Engineer: The target is UPF0235 protein GXY02_03690 from an Actinomycetota bacterium.

Target sequence: MTQTRDGGLSLAVWVTPGAQRSALAGVVDGRLRVRLAAPPVEGRANAELVRFVAQELRVTPRAVSLSAGGRSRRKLLHVAGVTLDDARRRLGL

Starting minibinder: QISIDDFEISARVSDDGAIVFSFSVEGEKYSSYPSFKKFFKKHPELFDAFLELAEKKFLEAAEEGFEDEEDAEEAASDTKYILIEAVNQ

Predicted structure:
Amino acid sequence: MTQTRDGGLSLAVWVTPGAQRSALAGVVDGRLRVRLAAPPVEGRANAELVRFVAQELRVTPRAVSLSAGGRSRRKLLHVAGVTLDDARRRLGL
Amino acid sequence: QISIDDFEISARVSDDGAIVFSFSVEGEKYSSYPSFKKFFKKHPELFDAFLELAEKKFLEAAEEGFEDEEDAEEAASDTKYILIEAVNQ
């Protein structure tokens, strides 16, 4: 998790879709693990990831974007309007 | 009497990285985690053998759908444990 030049946040995650509820699942090898309550249908897991991260960081969903990952379970998110210190506190890191 | 050889499992990777799967047995198709739970509560003796077969199918699908072999292995394992959690709830 790193601060970007524009003052936002770059967040690397590993996603596990199909969980009963969305939840943070710790950090492994420097990557945040996220369980997602999303049925395995087109576009639902990525949308839930954006929604859940926005909720946890207390930003609007429009502040969260998927920078990389697409089909991969390795996702890279950009989050506007949150500092690294605030993000660590809000994610329990 | 249902045998593990009677199962037909289909799996694929969705556009956002989920492993989507279903199975058919005795002419019935099961395609949701609640339906998997219902089936294996009725047939608990088949679950361990099914998990072994399903994980092989998850890995085959993941190897085709993901670029990275290690990611495919982890995704298949993740999906196996999601299934275990769903059935044992």

Analyst: Every structure and binding effect here is computed, not measured.

Engineer: The first trial changes the binder with A18D in strand 2 and P34S in helix 1. Does that loosen its hold on the target?

Analyst: No, the predicted hold becomes firmer. A18 lies against target P17 and P40, while D18 keeps only P17. Binder position 34 has no lasting contact either way. Elsewhere, binder V20 and Y33 reach target V41 and G18, binder D16 trades a hydrogen bond to the target G43 backbone for one to N46, and binder V13 stops packing against target R71. Neither change can be credited alone, and both enter the incumbent, the best design so far.

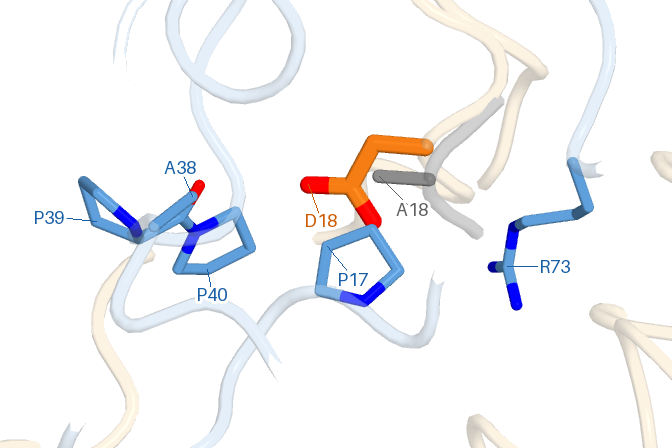
A18D near target P17, P40 and R73, with the old side chain gray, the new one orange and target residues blue. Each close-up shows one of several predicted models, with close polar atoms joined by dashes; only those that persist from model to model count as bonds in the text.

Engineer: Does D71E, in the binder's helix 3, impair binding?

Analyst: Yes, predicted binding is severely impaired. D71 rests against target W14 and R74, forming a salt bridge with the arginine. With E71, the binder cannot be placed reliably. The charge is unchanged, so the extra methylene may fit poorly in this version of the binder. The incumbent stands.

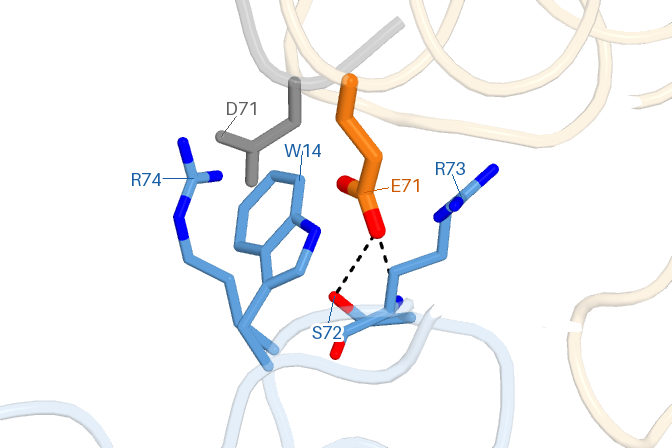
D71E with target W14, S72, R73 and R74.

Engineer: Is binding lost with S14E in strand 1 and A75E in helix 3?

Analyst: Yes, predicted binding declines sharply, and both are dropped. Binder S14 only grazes target R71, while A75 sits against target R73. The variant has no dependable placement. Glutamate near arginine sounds attractive, but it may not fit where alanine does, though this trial cannot separate the two changes.

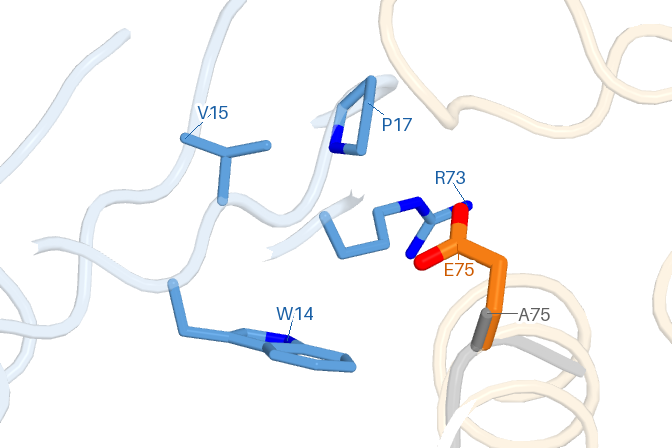
A75E laid onto the earlier design's pose, near target W14, P17 and R73.

Engineer: Does F36Y, in helix 1, favor or disfavor binding?

Analyst: It strongly disfavors binding in the predictions, so F36 stays. The phenylalanine brushes target P40, whereas tyrosine finds no stable contact, and binder V20 loses target V41. The added hydroxyl may disturb nearby packing, but such small contact losses don't explain so large a drop.

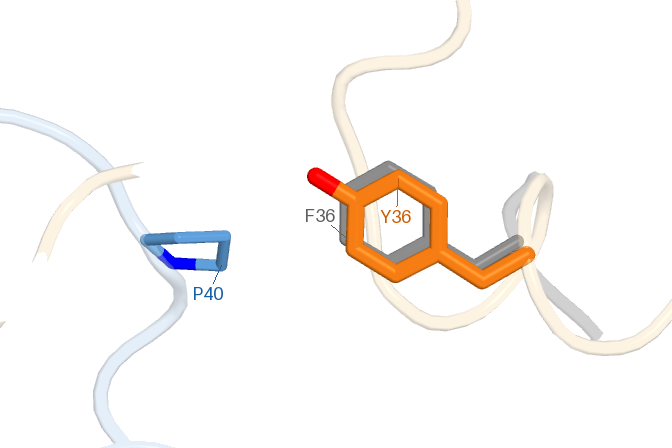
F36Y beside target P40.

Engineer: Say whether A75S, in helix 3, raises binding.

Analyst: It doesn't; predicted binding is about flat. Serine lies against target R73 as alanine does, although binder F66 loses contact with target S72. The position seems to tolerate another small side chain. The incumbent keeps A75.

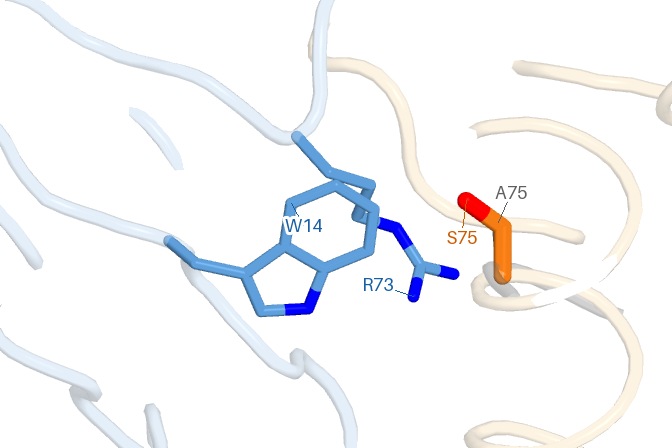
A75S with target W14 and R73.

Engineer: Where does D16S, in the loop between strands 1 and 2, stand relative to the incumbent?

Analyst: Far behind in predicted binding. Binder D16 nestles against target G43, A45 and N46, hydrogen bonding to the backbone of A45 and N46 and to the N46 side chain. Its own backbone bonds to target K75. Serine leaves the placement uncertain. A carboxylate suits the exposed backbone NH groups at the start of a helix, and a short, neutral serine probably cannot replace it. D16 stays.

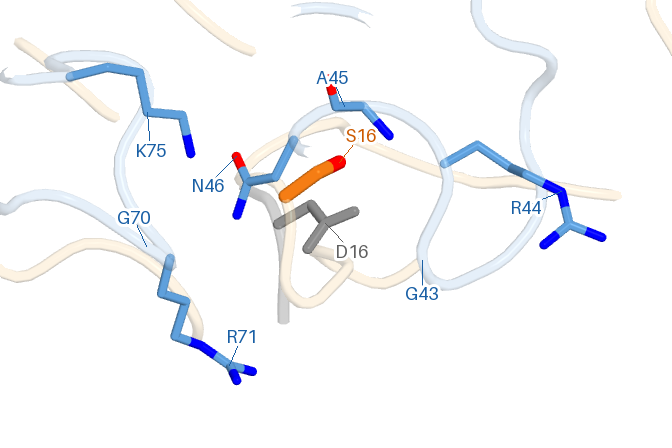
D16S laid onto the earlier design's pose, near target G43, A45, N46 and K75.

Engineer: Does I82T, in helix 3, reduce how well the binder holds on?

Analyst: Yes, the predicted hold is greatly reduced. Binder I82 spans target T16, G18 and A19, while threonine reaches only G18. A smaller, more polar side chain probably covers this stretch of small residues less well. The incumbent keeps isoleucine.

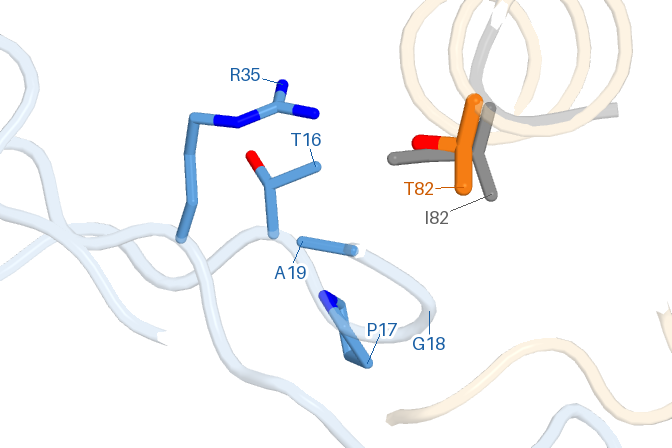
I82T with target T16, G18 and A19.

Engineer: Do D15W and D16W together, in the loop after strand 1, impair binding?

Analyst: Yes, modelled binding is badly impaired, and neither is kept. Binder D15 has a salt bridge and a backbone hydrogen bond with target R71, and D16 has its network around target N46. No trustworthy arrangement emerges for the variant. Two bulky side chains replace two charges, so crowding and lost polar bonds are both plausible causes.

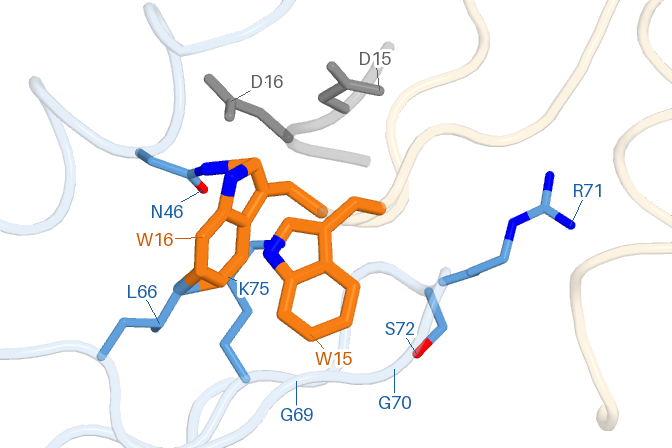
D15W and D16W near target N46, R71 and K75.

Engineer: Is binding lost with Y33V, in helix 1?

Analyst: Yes, predicted binding falls steeply. Binder Y33 leans on target G18 and P40, and with valine it is unclear how the binder sits. A short, branched side chain probably cannot bridge those two target loops as an aromatic ring can. Y33 stays.

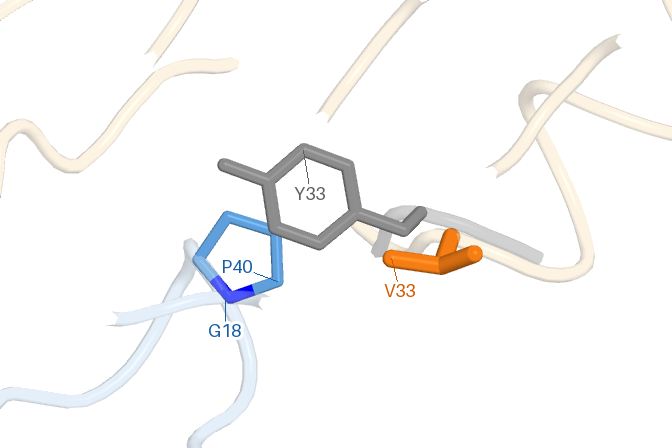
Y33V with target G18 and P40.

Engineer: Comment on whether E74W, in helix 3, favors or disfavors binding.

Analyst: It heavily disfavors computed binding and is discarded. Binder E74 lies against target W14 and forms a salt bridge with target R33. The variant yields no reliable complex. Tryptophan cannot supply the negative charge, and its bulk may also crowd target W14.

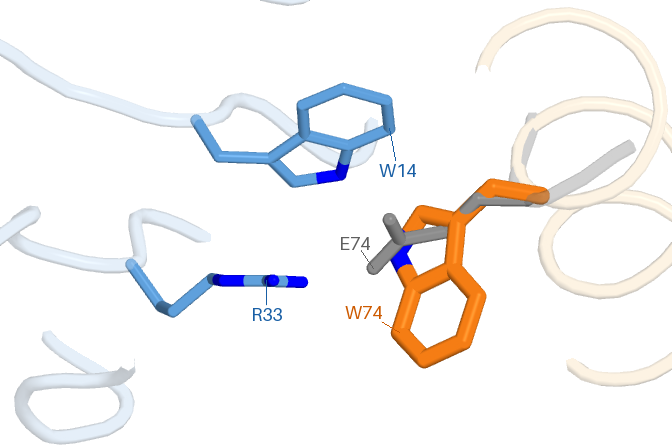
E74W laid onto the earlier design's pose, beside target W14 and R33.

Engineer: Say whether E74N, together with Q89M at the binder's C-terminus, raises binding.

Analyst: It doesn't; predicted binding is far lower, and the placement is again uncertain. Neutral asparagine cannot reproduce the salt bridge from E74 to target R33, and methionine is a poor substitute for Q89 in its hydrogen bond to target Q20. Either loss could matter, and neither change is kept.

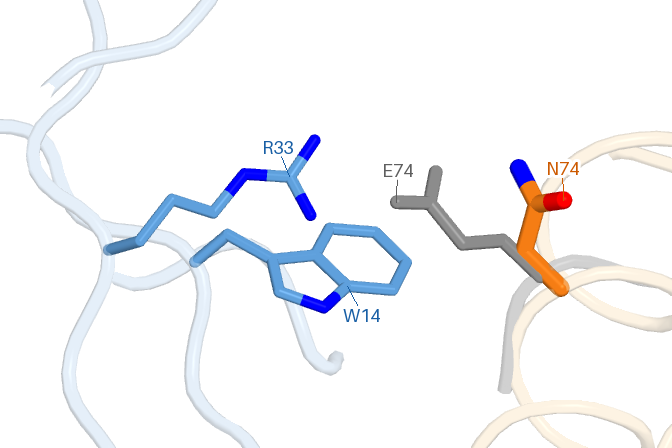
E74N laid onto the earlier design's pose, beside target W14 and R33.

Engineer: Where does F21Y, in strand 2, stand relative to the incumbent?

Analyst: Ahead in predicted binding, so it joins A18D and P34S in the incumbent. Both rings rest against target P40, but Y21 adds a hydrogen bond from its backbone to that of P40. Binder D18 now touches target A45 and bonds to its backbone, and binder V20 reaches target E42. None of these bonds uses the new hydroxyl, so the gain may come from strand 2 settling more snugly along the target loop.

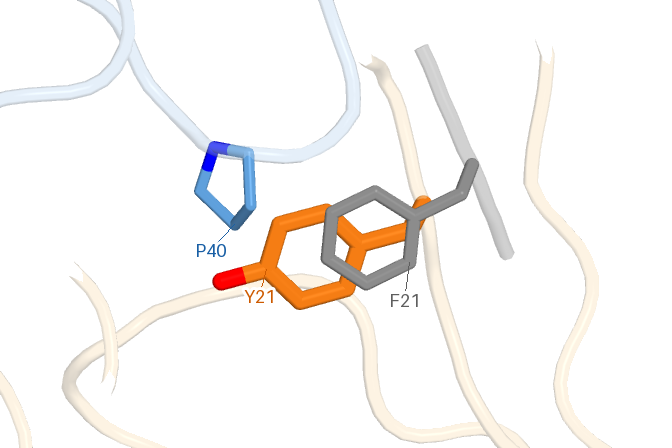
F21Y beside target P40.

Engineer: Does E85Y, in helix 3, weaken the binder's hold?

Analyst: Yes, the expected hold is much weaker. Binder E85 forms a salt bridge with target R35, while the tyrosine variant has no well-defined position on the target. An aromatic ring can stack against arginine, but here it apparently cannot replace the charge pairing. E85 stays.

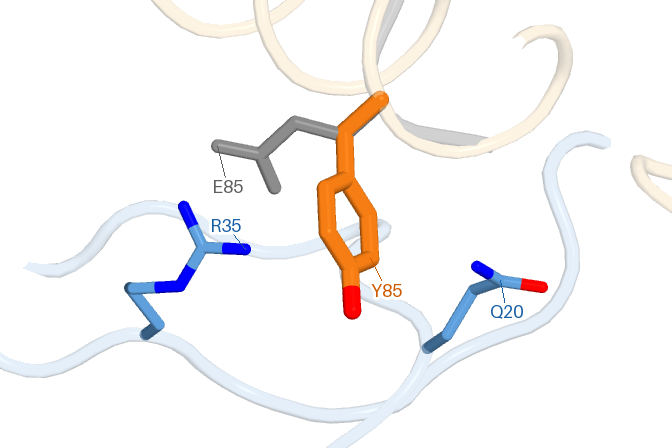
E85Y laid onto the earlier design's pose, near target Q20 and R35.

Engineer: Do E74P and E85F, both in helix 3, impair binding?

Analyst: Yes, predicted binding suffers greatly, and both are dropped. They remove the glutamates that pair with target R33 and R35, and no convincing arrangement remains. Proline may also distort the helix, though its share of the harm cannot be separated.

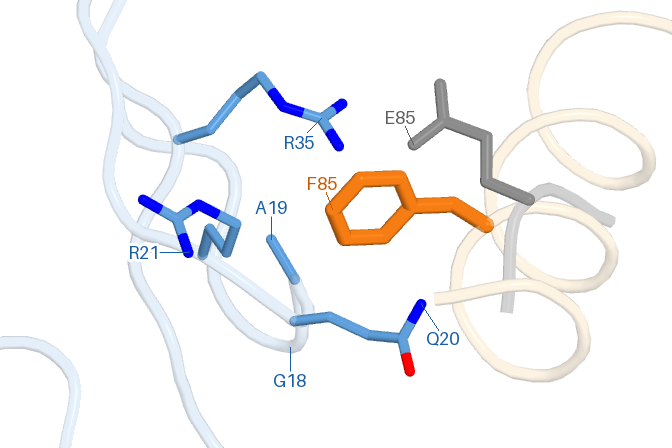
E85F laid onto the earlier design's pose, near target A19, Q20 and R35.

Engineer: Is binding lost with D16N in the loop and I82V in helix 3?

Analyst: Yes, predicted binding declines, so the incumbent stands. Binder N16 still bonds to the target N46 side chain and K75, but exchanges the backbone bonds to target A45 and N46 for one to G43. Binder V82 keeps target G18 and A19 but loses T16. Elsewhere, binder Y21 loses its backbone bond to target P40 and V20 leaves target E42, while binder D15 gains a backbone bond to target R71 and Q89 settles against target Q20. Both the lost charge and the lost methyl group may contribute.

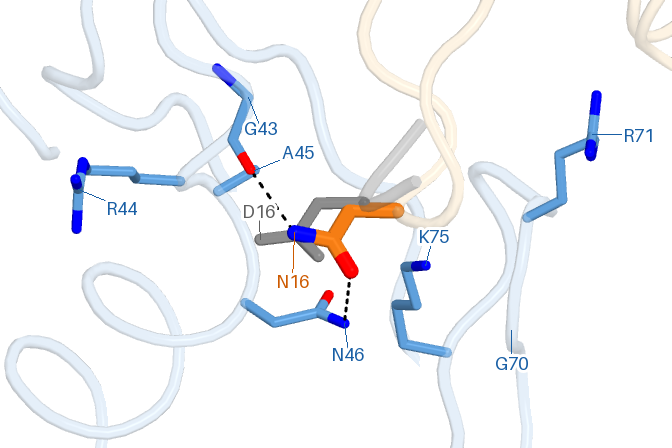
D16N with target G43, A45, N46 and K75.

Engineer: Does D71E, now made in the incumbent carrying Y21, favor or disfavor binding?

Analyst: It favors predicted binding and is kept. E71 stays against target W14 but leaves target R74 for S72 and R73, hydrogen bonding to S72 and the R73 backbone. Binder D68 takes over the salt bridge with target R74, while binder D16 loses contact with target R44. The longer side chain appears to reach new partners without leaving that arginine unpaired. The same change fares far worse without F21Y, so its effect seems to depend on how the rest of the binder sits, though the contacts don't show how the two positions are coupled.

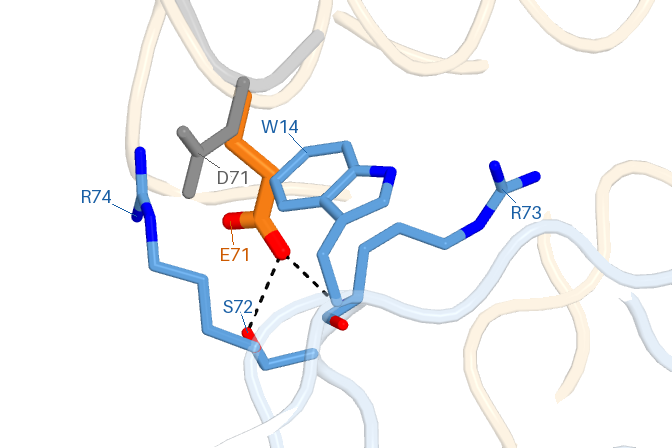
D71E with target W14, S72, R73 and R74.

Engineer: Say whether Y33F, in helix 1, raises binding.

Analyst: It doesn't; it lowers predicted binding greatly. In this incumbent, Y33 touches target G18 and P40 and hydrogen bonds to the G18 backbone. Phenylalanine keeps P40 and meets target Q20, but loses G18 altogether. A ring alone seems insufficient, with the hydroxyl probably anchoring it. Y33 stays.

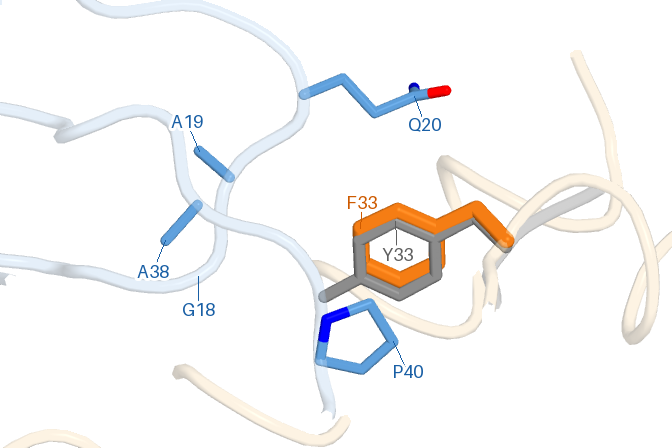
Y33F with target G18, Q20 and P40.

Engineer: Which design is best overall?

Analyst: The one carrying A18D, F21Y, P34S and D71E. It is predicted to bind far better than the start, and its interface is modelled with confidence.

Final sequence: QISIDDFEISARVSDDGDIVYSFSVEGEKYSSYSSFKKFFKKHPELFDAFLELAEKKFLEAAEEGFEDEEEAEEAASDTKYILIEAVNQ

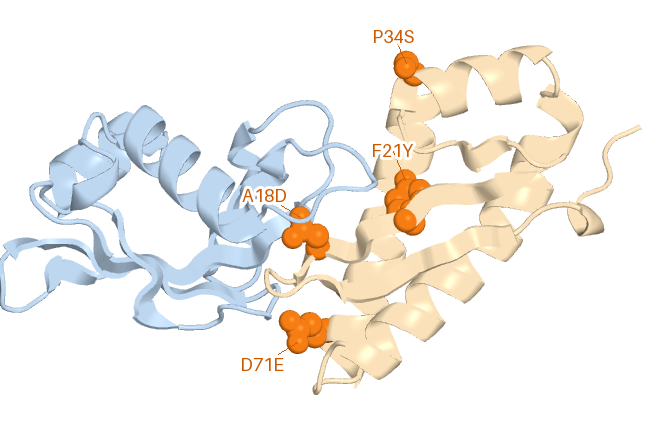
The whole final complex, with the target pale blue, the binder pale orange and the side chains that differ from the start as orange spheres.

Engineer: What does this target want from a binder?

Analyst: The predictions favor acidic side chains facing its arginines: binder D15, D68, E74 and E85 pair with target R71, R74, R33 and R35, respectively. They also favor aspartate at binder position 16, against the backbone where the target helix begins at A45. Binder D18 bonds there too, though its effect is never separated from that of P34S.

Along the target loops, they favor tyrosine at binder positions 21 and 33 and phenylalanine at 36, all around target P40. In helix 3, they favor a small residue at 75, isoleucine at 82 and, with Y21 present, glutamate at 71. Binder D78 bonds to target W14 and T16, but no trial tests it.

They disfavor neutral replacements for binder D16, E74 or E85, smaller side chains at 33 or 82, and a hydroxyl at 36. Even conservative changes can shift predicted binding greatly, and a rejected one can merit another trial once the binder has changed elsewhere.